The binder, a nanobody, covers a mixed surface on a DinB superfamily protein from Streptomyces. On one side, target strands offer hydrophobic side chains and exposed backbone; on the other, a helical stretch presents acidic residues, a methionine and histidines. All structures and binding outcomes here are computed predictions, and none has been measured in an assay.

Target sequence: MDTTTLALAYEKLLAAAESVTDDSPLPDADRAQVDWVLAHVALSDRALAGAARQVLAGEPARIDNAPAMSKTAIASLLASTTHEERTEMVRRNAMELLGLLERTPDAGVGAAVQARLVDRGGNEVFDDVLMWGDVIRMRAEEHIPGHAANLASRVRNTGRT

Starting nanobody: QVQLVESGGGVVQPGRSLRLSCAASGFTVGDYVMGWYRQAPGKQRELVAYIDASGGIPRYADSVKGRFTISRDNSKNTMYLQMNSLKPEDTAVYYCARLSMYGDSLIYWGQGTQVTVSS

Here is the predicted structure of the unmutated complex.
Amino acid sequence: MDTTTLALAYEKLLAAAESVTDDSPLPDADRAQVDWVLAHVALSDRALAGAARQVLAGEPARIDNAPAMSKTAIASLLASTTHEERTEMVRRNAMELLGLLERTPDAGVGAAVQARLVDRGGNEVFDDVLMWGDVIRMRAEEHIPGHAANLASRVRNTGRT
Amino acid sequence: QVQLVESGGGVVQPGRSLRLSCAASGFTVGDYVMGWYRQAPGKQRELVAYIDASGGIPRYADSVKGRFTISRDNSKNTMYLQMNSLKPEDTAVYYCARLSMYGDSLIYWGQGTQVTVSS
Repeated sequence: MDTTTLALAYEKLLAAAESVTDDSPLPDADRAQVDWVLAHVALSDRALAGAARQVLAGEPARIDNAPAMSKTAIASLLASTTHEERTEMVRRNAMELLGLLERTPDAGVGAAVQARLVDRGGNEVFDDVLMWGDVIRMRAEEHIPGHAANLASRVRNTGRT
Repeated sequence: QVQLVESGGGVVQPGRSLRLSCAASGFTVGDYVMGWYRQAPGKQRELVAYIDASGGIPRYADSVKGRFTISRDNSKNTMYLQMNSLKPEDTAVYYCARLSMYGDSLIYWGQGTQVTVSS
């Protein structure tokens, strides 16, 4: 499958993340959001890599976003890692996902994936079938670019405090 | 900027029909998974129907199968829900939705339109 757009989105996200360190003078709210985004993306890429392996193997594929939305799982990750370690985790997990997608035949865009999606409150908002190509396109065109833009806006403000 | 604006709600008698419209701006409706949700008083919001982006395949909740039809018109950038043989249990606020993964938001929601089915 073509990964060009998704790879570019991750490069922008990682560039924004790498422009700051734990010592950067971020307001508390901005630092909390930077931390949350990196933890969330690392965990959600892990879930997508699981589904990508299933698609590549021709097996029934499933995704569940609940682990990447879990306050407990995110808090545990933040408590055990530095900003640099989380940034490297995002890079590693994104490279694994991209590698799996690159090995997936183009026919894999038509693979059916059972998708369970929960909101910030833990309420299920979707539990049905999505096409794998739609899942990957939404990640490439909206999910990762949205996080990249969010991080970029917050880190640009570091010189003003 | 993504915007979704519902219209076509109202008060109707059982067995009658309504057509809901969802006018979209900031994106092309044919490029996204889109759907209709509803929320009855005192109940959780539930998925009613959706249409995928790639194949344009409609899917329906069992409670509306055979009575409701989801469709889209890319020339008007509008999604529709044709609701036939309406029942009192269809009374709800109906929300247009676009599936999204932007940030921590999973779905873009419209403001909702009220449908009331009563004798």

Residues are numbered sequentially along each chain, without an antibody numbering scheme. Each round modifies the parent sequence, the best design so far.

## Round 1: Arg59Leu and Asp104Ile

The binder's Arg59, in CDR2, rests against target Val129. Its Asp104, in CDR3, touches target Trp36 and forms a salt bridge with target Arg120. With both made hydrophobic, the modelled interaction gets much weaker, and the parent stays.

The variant cannot be placed reliably on the target. Losing the salt bridge may contribute, but the two effects cannot be separated.

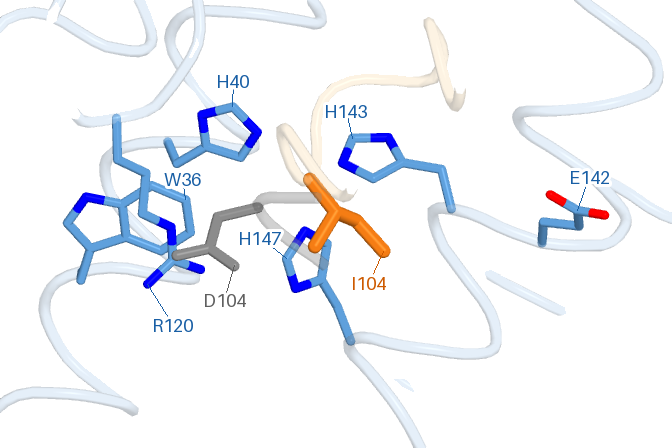
Asp104Ile, with the old side chain gray, the new one orange, and target residues including Trp36 and Arg120 blue. Only one of the repeated predictions is pictured each time, with dashes for its possible hydrogen bonds; a bond that most other predictions lack is treated as absent in the text.

## Round 2: Asp31Ser

Asp31 in CDR1 hydrogen-bonds to target Arg137 through its backbone. Serine makes the modelled interaction stronger and enters the parent sequence.

The backbone bond persists, while binder Ser100 loses its hydrogen bond to target Glu142. These contacts do not explain the gain, though shedding a negative charge near an acidic helix may help.

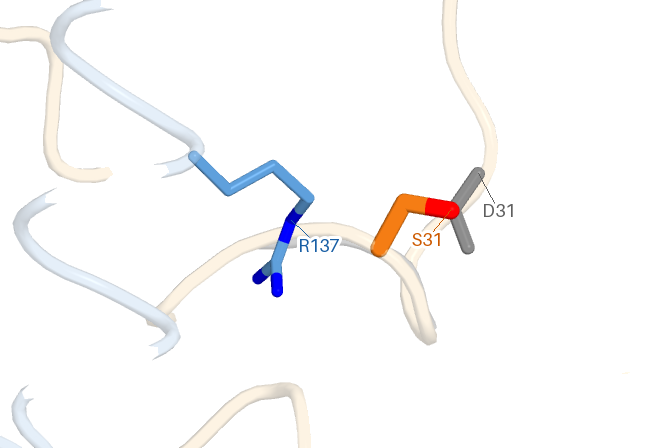
Asp31Ser beside target Arg137.

## Round 3: Tyr50Asn and Leu99Tyr

Tyr50 in CDR2 lies against target Phe126 and Asp128, hydrogen-bonding to Asp128 and the Val129 backbone. Leu99 in CDR3 sits among target Leu117, Leu130 and Met138. The modelled interface deteriorates sharply, and both substitutions are dropped.

No dependable binding arrangement emerges. Asparagine is probably too short to replace tyrosine's contacts, and a hydroxyl at 99 may suit its hydrophobic surroundings poorly.

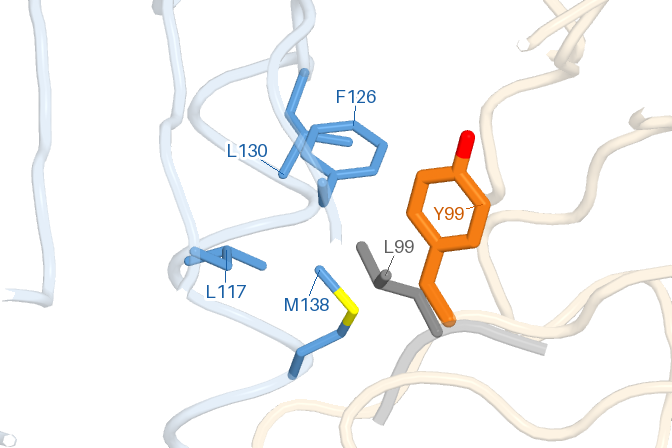
Leu99Tyr with target Leu117, Phe126, Leu130 and Met138.

## Round 4: Ser54Tyr and Arg59Val

In CDR2, Ser54 hydrogen-bonds to target Asp134 through both side chain and backbone, and Arg59 touches target Val129. The pair gives a much weaker modelled interaction and is discarded.

Tyr54 meets target Val109 and Asp134 and keeps the backbone bond, but the side-chain bond is gone. Val59 only grazes target Asp128, and binder Ser31 now bonds to target Arg137 through its side chain instead. Losing either the small hydroxyl or the arginine could be responsible.

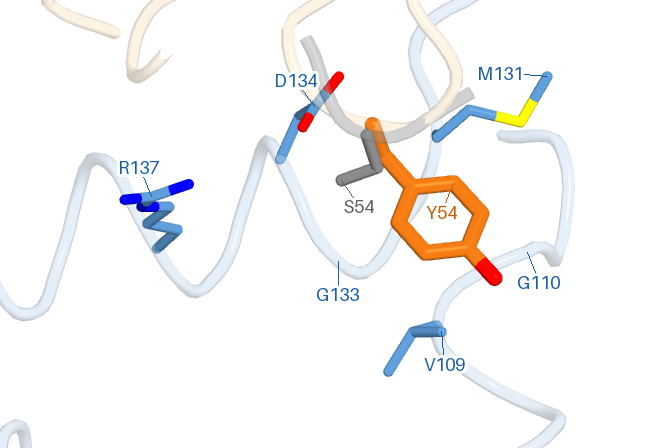
Ser54Tyr with target residues including Val109, Met131 and Asp134.

## Round 5: Ser31Tyr and Leu106Trp

Ser31 makes the CDR1 backbone bond to target Arg137, while Leu106 in CDR3 covers target Leu117, Val118, Asp119 and Val125. With aromatics at both positions, the modelled interaction gets weaker, so the parent is retained.

Tyr31 adds a hydrogen bond to target Glu141. Trp106 reaches target Asn65 and Met69 and bonds to the Val118 backbone, but leaves Val125. Binder Val33 and Leu99 also lose target Asp134 and Met138, respectively, suggesting that the added bulk disturbs existing packing.

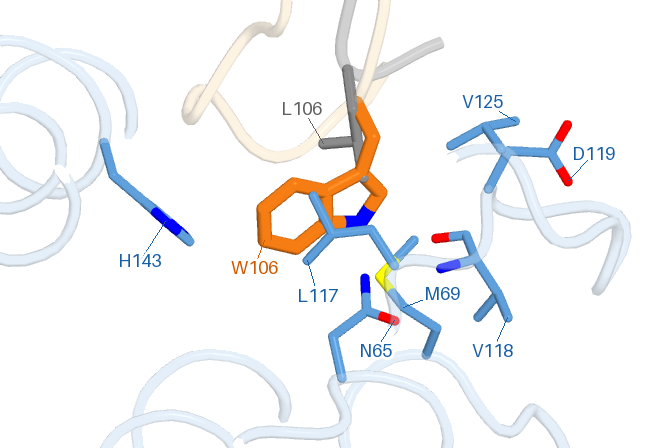
Leu106Trp with target residues including Asn65, Met69, Val118 and Val125.

## Round 6: Arg59Leu

Binder Arg59, which contacts target Val129, now changes alone. The modelled interface deteriorates greatly, and arginine stays.

Again the nanobody has no reliable placement, so this substitution could have sufficed for the result of round 1. The arginine's charge may complement nearby target Asp128, although no salt bridge is seen.

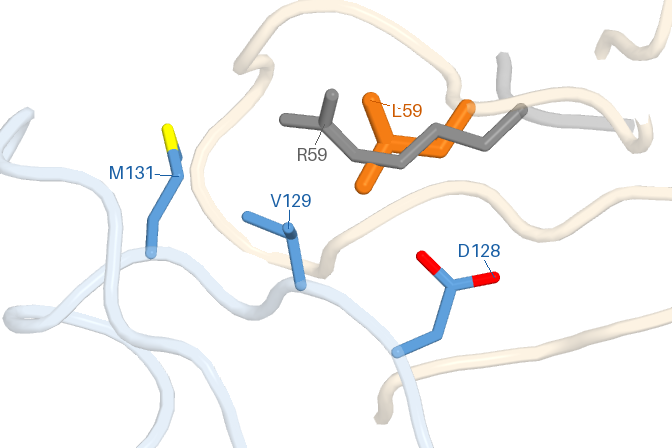
Arg59Leu near target Asp128, Val129 and Met131.

## Round 7: Tyr32Ser and Tyr102Gly

Tyr32 in CDR1 only brushes target Arg137 and Glu142. Tyr102 in CDR3 lies along target His143, Gly146 and His147 and hydrogen-bonds to the Gly146 backbone. Removing both rings leaves the modelled interaction about the same, and the parent is kept.

Ser32 has no lasting contact, and Gly102 just reaches target Glu142 and His143. Binder Val33 gains packing with target Met138, as does binder Tyr37 with target Val125. Either the rings contribute little or these gains compensate.

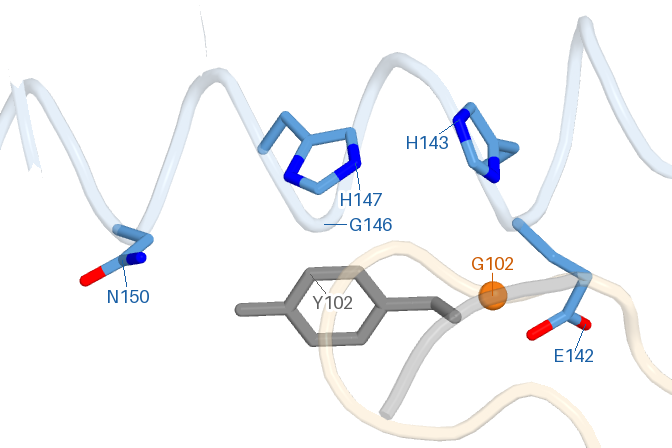
Tyr102Gly with target residues including His143, Gly146 and His147.

## Round 8: Ser31Thr

Threonine adds a methyl group to binder Ser31, whose backbone bonds to target Arg137. The modelled interface is essentially unchanged, and serine remains.

Thr31 makes the same bond, as expected when a contact runs through the main chain and the side chains are similar.

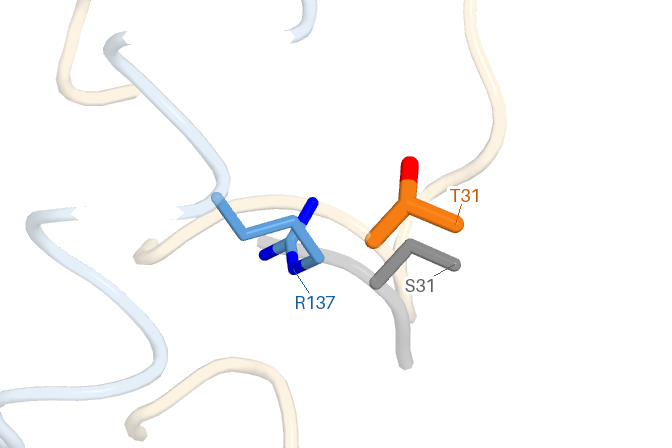
Ser31Thr next to target Arg137.

## Round 9: Ile107Tyr

Ile107 in CDR3 leans on target Val125. Tyrosine makes the modelled interaction much weaker and is not carried forward.

The ring still touches Val125, but binder Val33 loses target Asp134 and binder Leu99 loses target Met138, as in round 5. A larger side chain here probably shifts the binder enough to loosen contacts elsewhere.

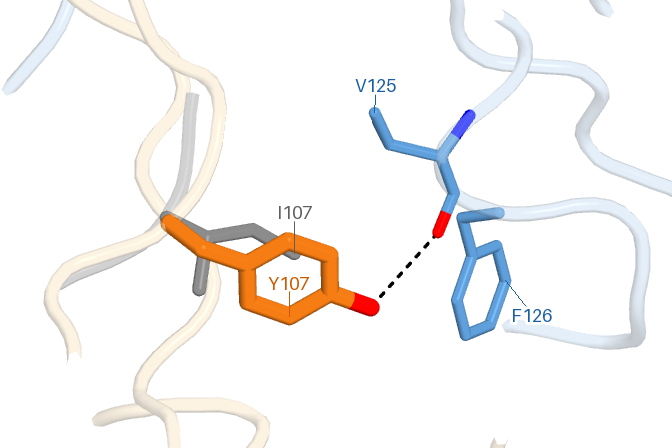
Ile107Tyr with target Val125 and Phe126.

## Round 10: Arg59Tyr and Tyr102Trp

Binder Arg59 adjoins target Val129, and binder Tyr102 covers target His143, Gly146 and His147. After both substitutions the modelled interface deteriorates severely, leaving the parent in place.

The predicted complex is too uncertain for its contacts to be read. This fits the other replacements of Arg59, although the tryptophan may carry its own cost.

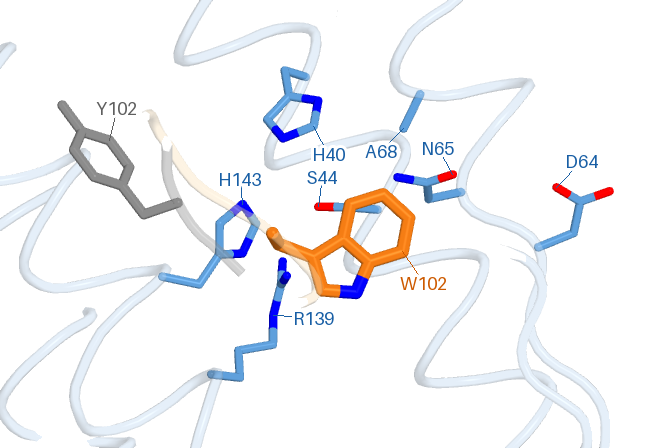
Tyr102Trp, with the variant laid onto the parent's pose, and target residues including His40, Asn65 and His143.

## Round 11: Val33Ile and Ser105Gly

Val33 in CDR1 fits against target Leu130 and Asp134, whereas Ser105 in CDR3 has no consistent partner. The modelled interaction gets weaker, and neither substitution is kept.

Ile33 retains only Leu130, and Gly105 stays out of contact. Binder Asp52 loses target Met131, although binder Ser100 regains its bond to target Glu142. Isoleucine may crowd a snug site, or glycine may loosen the loop.

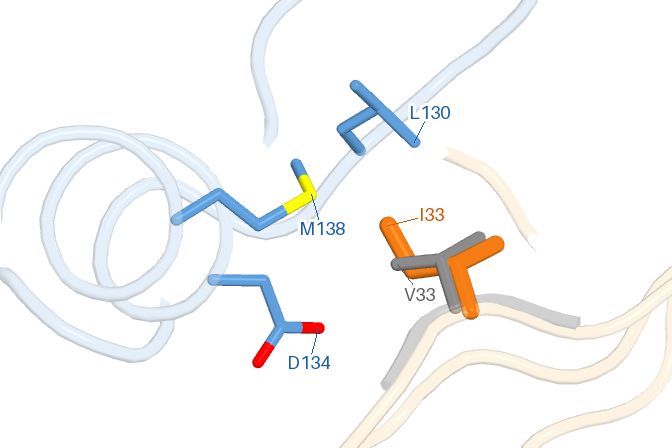
Val33Ile with target Leu130, Asp134 and Met138.

## Round 12: Tyr102Ser and Ser105Gly

Both CDR3 residues shrink: Tyr102, which lies on the target helix around Gly146, and Ser105, which lacks a stable contact. The modelled interaction holds about level, and the parent continues.

Ser102 skims target Glu142 and His143, Gly105 remains unengaged, and the backbone of binder Gly103 gains a hydrogen bond to target Arg120. As in round 7, the ring at 102 appears dispensable despite its broad contact.

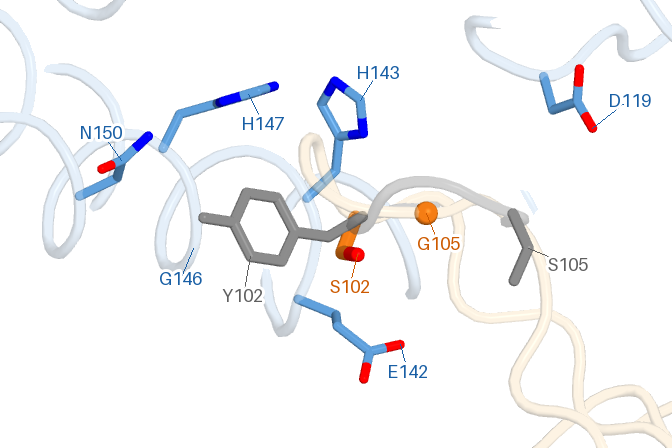
Tyr102Ser and Ser105Gly with target residues including Asp119, Glu142 and His143.

## Round 13: Leu99Phe and Leu106Ile

In CDR3, Leu99 touches target Leu117, Leu130 and Met138, and Leu106 spans target Leu117 to Asp119 plus Val125. The modelled interface improves, and both substitutions join the parent sequence.

Phe99 settles against target Leu117 and Phe126, while Ile106 holds target Leu117, Val118 and Val125. Binder Ser100 recovers its bond to target Glu142. The reshaped nonpolar pair probably fits the strands better, though neither residue can be credited alone.

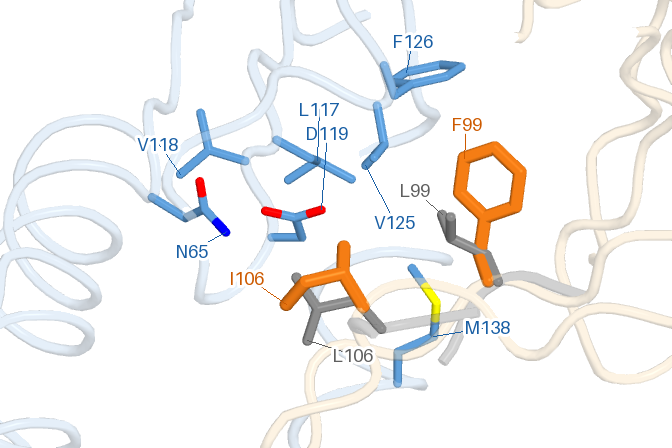
Leu99Phe and Leu106Ile with target residues including Leu117, Val125 and Phe126.

## Round 14: Ser100Gly

Ser100 in CDR3 hydrogen-bonds to target Glu142. Glycine produces no appreciable change in the modelled interaction, so serine is retained.

Gly100 makes only glancing contact with target Met138 and Glu142. Binder Tyr32 now hydrogen-bonds to that glutamate, which may offset the missing hydroxyl.

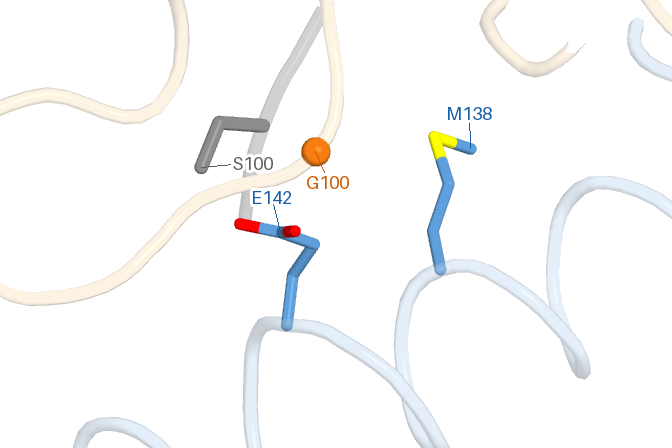
Ser100Gly near target Met138 and Glu142.

## Round 15: Tyr32Arg and Gly55Arg

In the parent, Tyr32 of CDR1 scarcely reaches target Glu142, and Gly55 of CDR2 has no regular contact. With arginine at both, the modelled interaction gets stronger, and the pair is adopted.

Arg32 lies against target Met138 and forms salt bridges with target Glu141 and Glu142, while Arg55 rests on target Met131. Charge pairing with the acidic helix is a plausible reason, but the added packing at 55 may also matter.

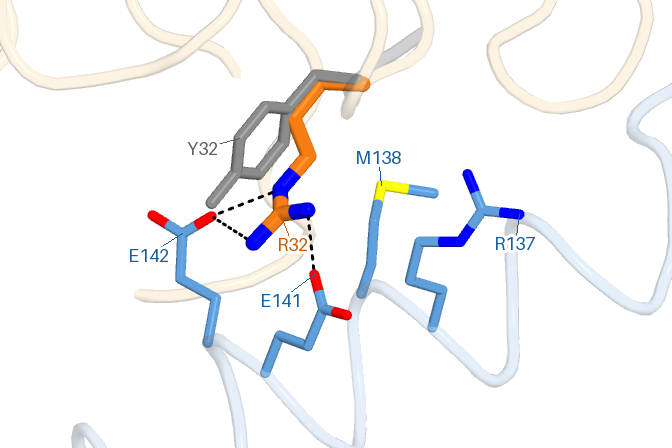
Tyr32Arg with target Arg137, Met138, Glu141 and Glu142.

## The resulting design

The best design overall carries Asp31Ser, Tyr32Arg, Gly55Arg, Leu99Phe and Leu106Ile. Its modelled interaction is much stronger than that of the starting nanobody, and its interface is predicted with confidence.

Final sequence: QVQLVESGGGVVQPGRSLRLSCAASGFTVGSRVMGWYRQAPGKQRELVAYIDASRGIPRYADSVKGRFTISRDNSKNTMYLQMNSLKPEDTAVYYCARFSMYGDSIIYWGQGTQVTVSS

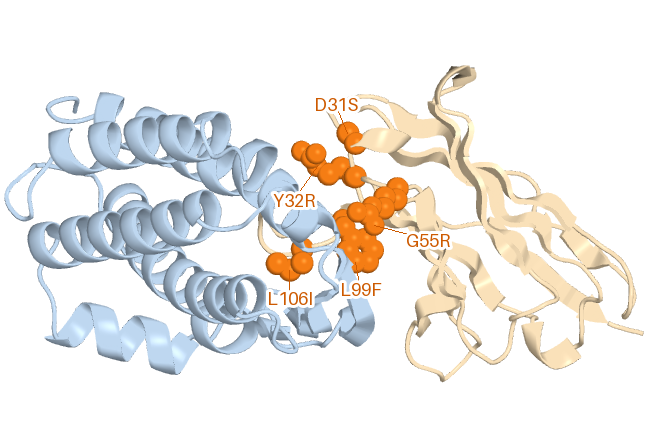
The whole final complex, with the target pale blue, the binder pale orange, and side chains that differ from the start as orange spheres.

## What the target wants

Against the target's Leu117, Val125 and Phe126, the predictions favor closely fitted nonpolar side chains: phenylalanine at binder position 99 together with isoleucine at 106, and isoleucine at 107. Binder Tyr37 and Tyr50 add hydrogen bonds to the strand backbone.

Along the acidic helix, they favor a small neutral residue at binder position 31 and arginine at 32, tested only alongside arginine at 55. Binder Arg98 also pairs with target Glu142, while binder Val33 and Ser54 engage target Asp134. Binder positions 100 and 102 tolerate smaller residues.

The predictions also favor keeping binder Arg59. Every variant lacking it fares far worse, although it shows no steady target contact in the final model. They disfavor tyrosine at 107 and the pairs Tyr50Asn with Leu99Tyr, Ser31Tyr with Leu106Trp, and Val33Ile with Ser105Gly. On this surface, extra bulk is best avoided where it displaces packing that already fits.